Researcher: The target is the RsaL-like HTH domain-containing protein from Pseudomonas.

Target sequence: MKLLNTSTVREVARQAISLRLDQKQSQTEFWSRFGISQACASRIECTSQVPAPVYILLRLYLSGRLQESDLAQRPQ

Starting nanobody, numbered sequentially: QVQLVESGGGLAQAGGSLRLSCAASGRTSSSYYMAWFRQPPGKEREFVAAGLGLGFFTYYADSVKGRFTISRDNAKNTVYLQMNSLKPEDTAVYYCAAQRVGRSISAGNVDYWGQGTQVTVSS

This is the structural model for those sequences.
Amino acid sequence: MKLLNTSTVREVARQAISLRLDQKQSQTEFWSRFGISQACASRIECTSQVPAPVYILLRLYLSGRLQESDLAQRPQ
Amino acid sequence: QVQLVESGGGLAQAGGSLRLSCAASGRTSSSYYMAWFRQPPGKEREFVAAGLGLGFFTYYADSVKGRFTISRDNAKNTVYLQMNSLKPEDTAVYYCAAQRVGRSISAGNVDYWGQGTQVTVSS
Repeated sequence: MKLLNTSTVREVARQAISLRLDQKQSQTEFWSRFGISQACASRIECTSQVPAPVYILLRLYLSGRLQESDLAQRPQ
Repeated sequence: QVQLVESGGGLAQAGGSLRLSCAASGRTSSSYYMAWFRQPPGKEREFVAAGLGLGFFTYYADSVKGRFTISRDNAKNTVYLQMNSLKPEDTAVYYCAAQRVGRSISAGNVDYWGQGTQVTVSS
């Protein structure tokens, strides 16, 4: 798993945080879409460092390539 | 409330260029796509380009990639579409759009539309 450019990752993290706040969602409500815990979400928001798989999903989501139904977890 | 006003449309020759402007008024946020759609004669409205956020991530329809560039001037609260290497098939009414992120970019998910500006490309 490869880390991306830090300035690019930081910008994506800032966009995600701004979006969460604009939507008036908790860290759990917003970040659980990407399959991460509230503790991981808190670390991302404090540090602006994003694990590579989460970063890829964020880019796709923010670029309008995904919709909410693409992200939801569904037990079988 | 967001109001969007397009300008810069008109007649161009094939191979030419035009720049469209979209002045936004009212409250906008980093969670809105600022986008361009177009409606060719007799066809449905289709996505052209969009930008989002502080870094202004950009996304383009395949048919315009490499020819069109979306950009933003935050001081003027204005979004631009620079259209180069114009083709007759680019003839359409071009619409500025604002869409809150959270759904895929599509005409059915747009929150605010401009009135549209005609672009006509002759051979």

Modeller: All structures and binding effects here are computed, not measured.

Researcher: What does Y33→E + L52→M + Y59→D do to the binder?

Modeller: Predicted affinity falls. Y33 in CDR1 hydrogen-bonds to the target backbone at Y61, L62 and G64, while L52 in CDR2 rests against target L62 and Y59 grazes S63 and R65. The variant has no reliable pose. Two acids may suit this largely uncharged patch poorly.

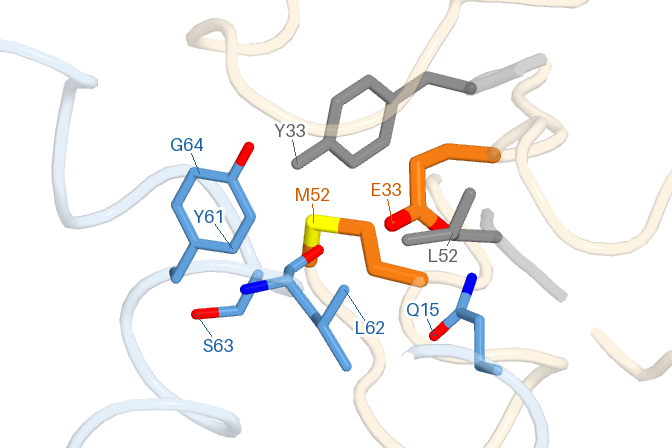
Y33→E and L52→M near target Y61, L62 and G64, with old side chains gray, new ones orange and target residues blue. The close-ups each come from a single predicted structure, whose polar contacts are dashed; the text goes by what most predictions agree on, which may be fewer bonds.

Researcher: And L52→Y + G53→D + F57→H, all in CDR2?

Modeller: It scores level with the start, which remains the running best. Y52 keeps the contact with target L62, and D53 only brushes target Q15. H57 trades phenylalanine's packing against target V12 and Q15 for hydrogen bonds to Q15 and R59, but binder Y33 loses one. Gains and losses may cancel.

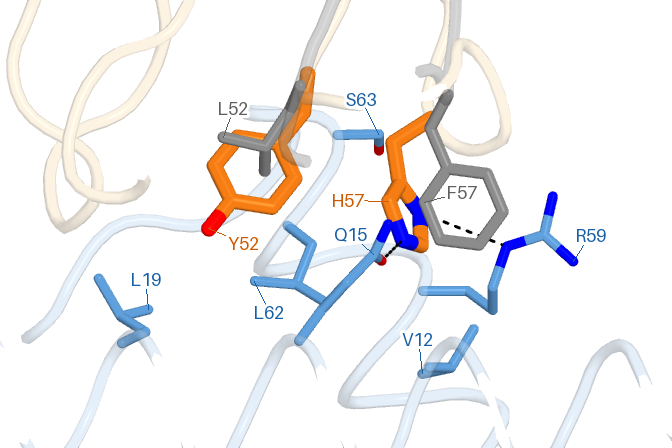
F57→H and L52→Y beside target V12, Q15, R59 and L62.

Researcher: How about Y33→I + L54→M + I105→T?

Modeller: Computed binding holds about steady. Isoleucine cannot make Y33's side-chain hydrogen bonds and touches only target S63, while M54 stays peripheral. In CDR3, T105 keeps the backbone pairing with target G64 and adds another hydrogen bond there, perhaps compensating.

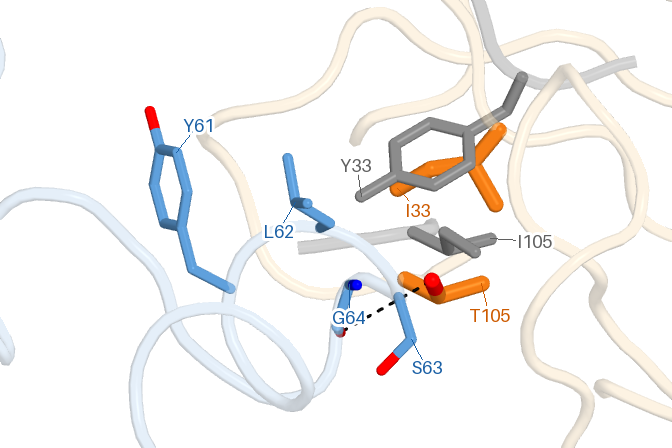
Y33→I and I105→T with target Y61 through G64.

Researcher: What about S29→N + F57→V + I105→S?

Modeller: That is inferior by the score, with no dependable pose. In the running best, S29 in CDR1 hydrogen-bonds to target D22, F57 covers target V12 and Q15, and I105 lies against target G64. Shrinking two hydrophobic side chains may cost packing, though no change is isolated.

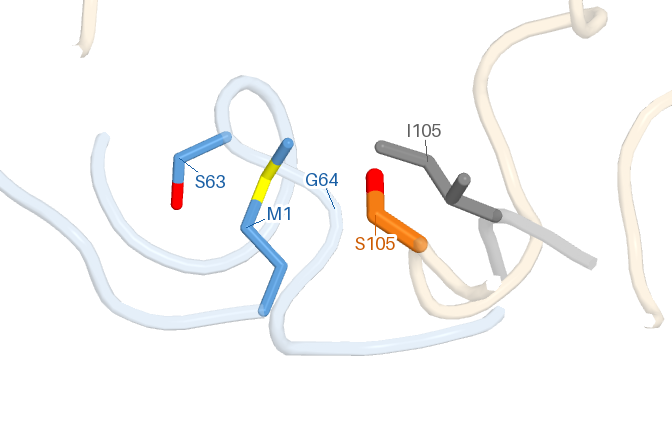
I105→S near target S63 and G64.

Researcher: And S31→N + I105→Y?

Modeller: Predicted affinity drops. The changes enlarge both the CDR1 serine that hydrogen-bonds to target D22 and the residue against target G64. Crowding is plausible, but the placement is too uncertain to show it.

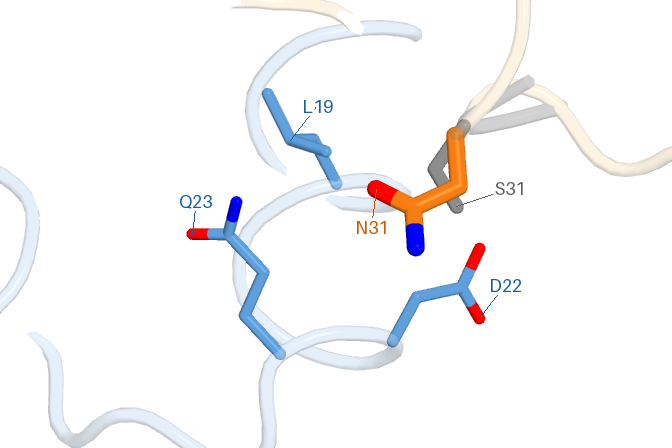
S31→N beside target L19, D22 and Q23.

Researcher: What does S31→K + I105→Q give?

Modeller: Computed binding goes down, and no convincing complex emerges. Lysine could in principle pair with target D22, but may be too long to replace serine's close hydrogen bond. Glutamine also puts a polar amide where isoleucine meets target G64.

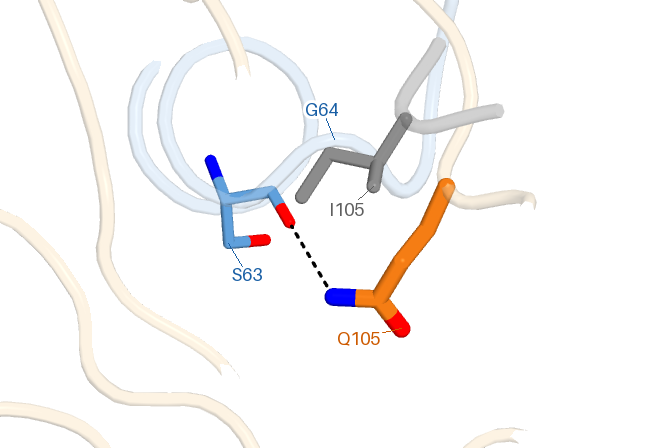
I105→Q next to target S63 and G64.

Researcher: How does L52→Y + F56→E fare?

Modeller: It roughly ties with the running best. Y52 again sits against target L62. Where F56 only skims target Q15, E56 hydrogen-bonds to it, but nears the like-charged target E11. Binder F57 shifts its packing, and binder S29 and Y33 each lose a hydrogen bond.

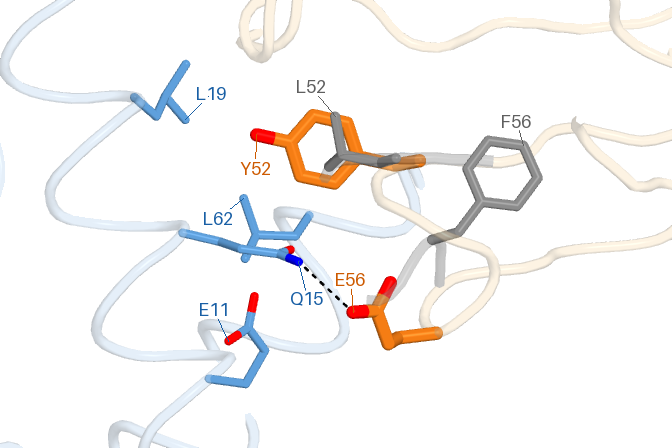
L52→Y and F56→E with target E11, Q15 and L62.

Researcher: And Y33→Q + V101→F?

Modeller: It scores below the running best and has no trustworthy pose. Glutamine removes the ring lying across target L62 to G64, and phenylalanine adds bulk in CDR3 where valine meets target L19. Either could be responsible.

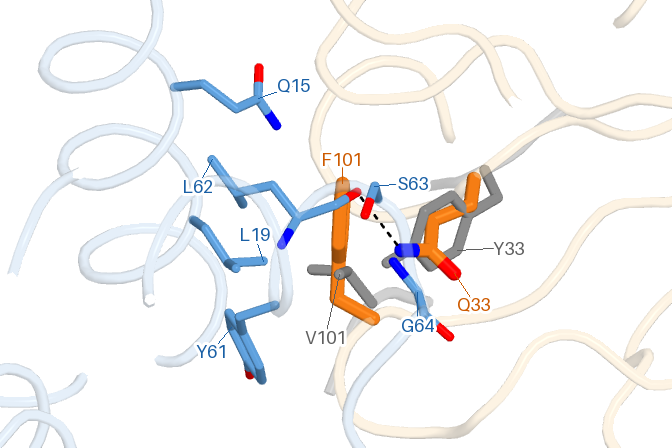
Y33→Q and V101→F near target L19, Y61, L62 and G64.

Researcher: What happens with S104→T + I105→L?

Modeller: Predicted affinity rises sharply, making this the running best. S104 only grazes the target's loop, whereas T104's extra methyl gives it more surface against target L66. L105 retains the backbone bond and packing with target G64. A snugger CDR3 is plausible, although these modest contact differences hardly explain so large a gain.

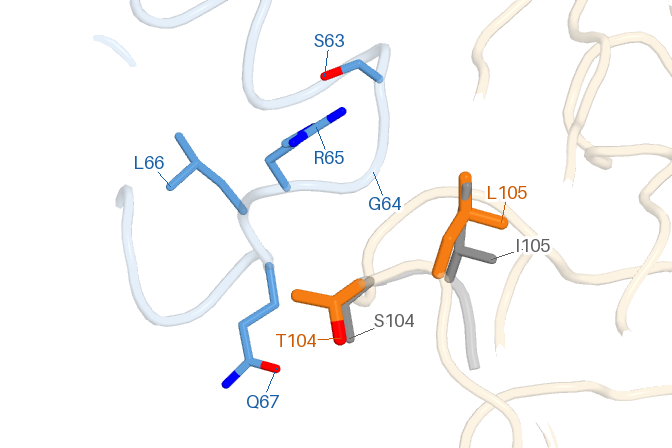
S104→T and I105→L along target S63 through Q67.

Researcher: On that background, what about G55→L + F57→Q?

Modeller: Computed binding goes up, and both changes carry forward. Glycine has no side chain, but L55 lies against R14 and Q15 of the target helix, probably using their aliphatic stems. Binder L52 now reaches Q15 too. These contacts may outweigh Q57 giving up phenylalanine's packing on target E11, V12 and Q15.

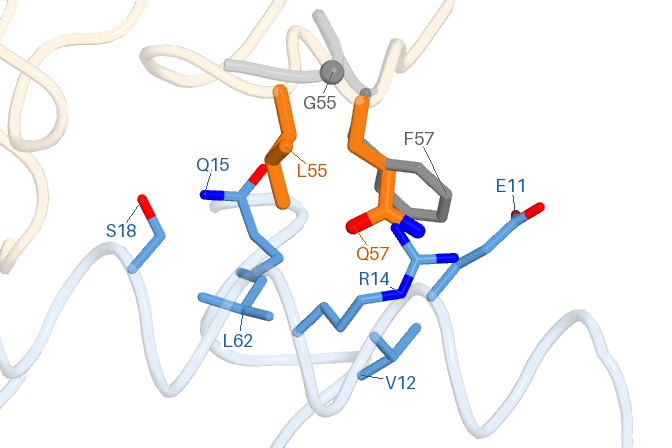
F57→Q and G55→L by target E11, V12, R14 and Q15.

Researcher: And S31→R + G102→L?

Modeller: It scores far below the running best, without a reliable pose. S31 bonds to target D22 through both side chain and backbone, and G102 in CDR3 pairs backbones with target E68. Such close approaches may leave no room for large side chains.

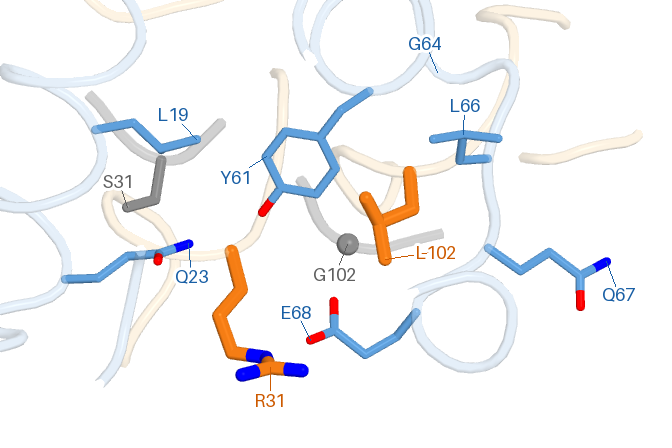
G102→L and S31→R near target L19, Q23 and E68.

Researcher: What about L52→G + Y59→F?

Modeller: Predicted affinity falls steeply, and the pose becomes uncertain. Glycine removes the side chain that bridges target Q15 and L62. Phenylalanine lacks the hydroxyl with which Y59 now bonds to the backbone of target L62. Both losses could matter.

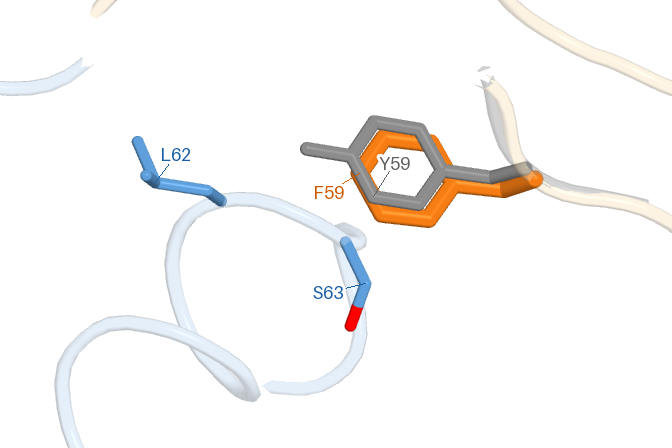
Y59→F beside target L62 and S63, with the variant laid onto the earlier design's pose.

Researcher: How does S30→G + L52→R + T104→I do?

Modeller: It is far inferior by the score. G30 in CDR1 swaps packing against target D22 for a backbone hydrogen bond, and I104 shifts from target G64 and L66 to L66 and Q67. R52 hydrogen-bonds to target Q15 but leaves L62, while binder L55 loses target R14. The new polar contacts apparently cannot repay the lost packing.

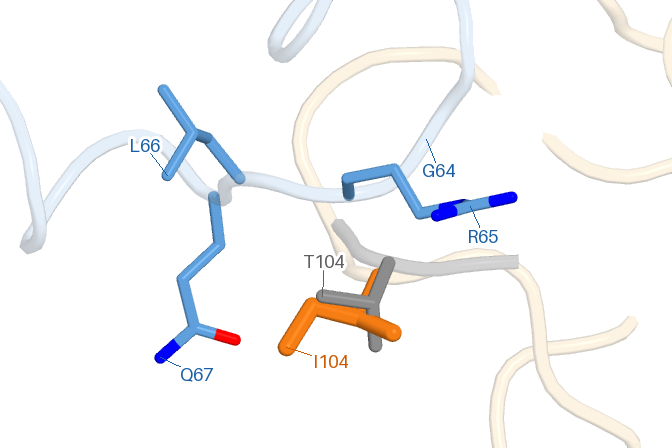
T104→I against target G64 through Q67.

Researcher: And S30→R + S31→N + L52→H?

Modeller: Computed binding goes down heavily. R30 gives up the contact with target D22, N31 bonds to target S18 instead of D22, and H52 keeps target L62 but loses Q15. Binder S29 and Y33 each shed a hydrogen bond too. Disrupting the serine network around target D22 is one likely cost.

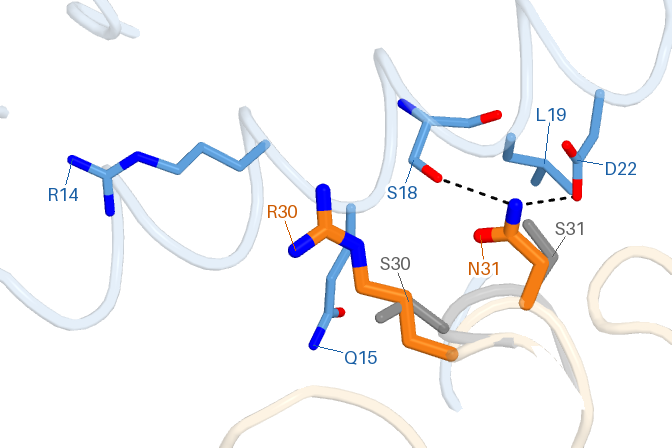
S31→N and S30→R near target S18, L19 and D22, with the old binder laid onto the new pose.

Researcher: What does L54→Y + V101→I + A107→P do?

Modeller: It is superior by the score and becomes the running best. I101 keeps valine's contacts with target L19 and Y61 and extends to L62, while binder L52 gains target L19. That suggests a better-filled hydrophobic patch. Positions 54 and 107 make no lasting target contact before or after, but could contribute through loop shape.

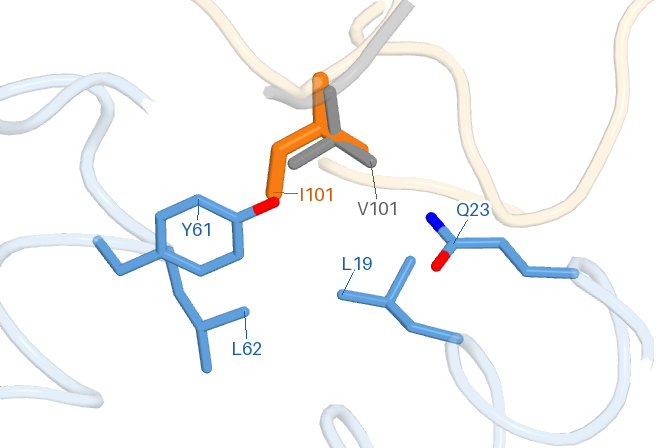
V101→I among target L19, Y61 and L62.

Researcher: And S31→N + R103→T?

Modeller: Predicted affinity falls a long way. N31 loses serine's hydrogen bond to target D22, and binder S30 loses its bond to target S18. Position 103 in CDR3 only skims the target with either residue, so I suspect position 31, though it is never changed alone.

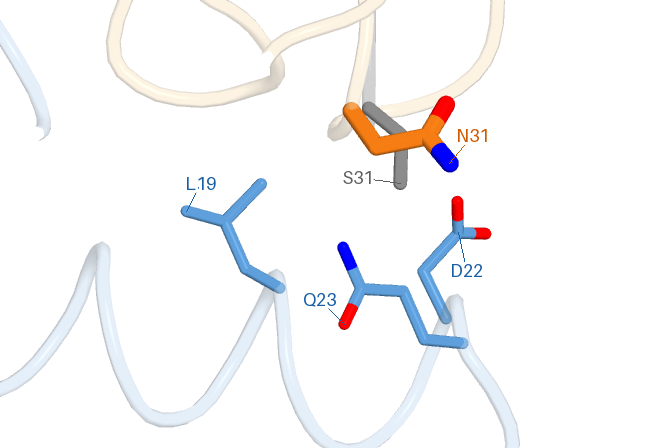
S31→N facing target L19, D22 and Q23.

Researcher: Which design is best overall?

Modeller: The one carrying L54→Y + G55→L + F57→Q + V101→I + S104→T + I105→L + A107→P. It scores far above the start, with a confidently predicted interface.

Its sequence: QVQLVESGGGLAQAGGSLRLSCAASGRTSSSYYMAWFRQPPGKEREFVAAGLGYLFQTYYADSVKGRFTISRDNAKNTVYLQMNSLKPEDTAVYYCAAQRIGRTLSPGNVDYWGQGTQVTVSS

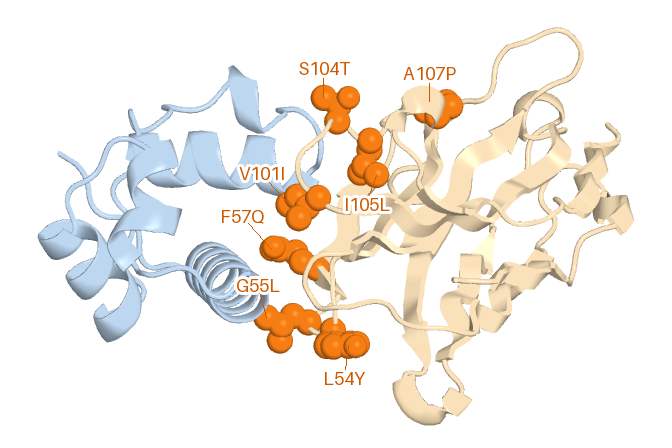
The final complex, with the target pale blue, the binder pale orange and side chains differing from the start as orange spheres.

Researcher: What does this target want from a binder?

Modeller: The predictions favor small hydroxyl side chains at binder positions 29 to 31, hydrogen-bonding to target S18 and D22. They favor medium aliphatic residues at binder 52, 55 and 101, covering target R14, Q15, L19, Y61 and L62. Binder tyrosines at 33 and 59 suit the stretch from target Y61 to G64, although isoleucine at 33 and tyrosine at 52 are tolerated in some combinations. Against the target's loop, they favor binder G102 and L105 pairing backbones with E68 and G64, and T104 resting on L66.

Because changes come in groups, the cautions are inferences: avoid larger residues at binder 31 and 102, glycine or basic residues at 52, and loss of the tyrosine at 59. Extra hydrogen bonds alone do not ensure higher predicted affinity; the improved variants all add packing while keeping the CDR1 serines.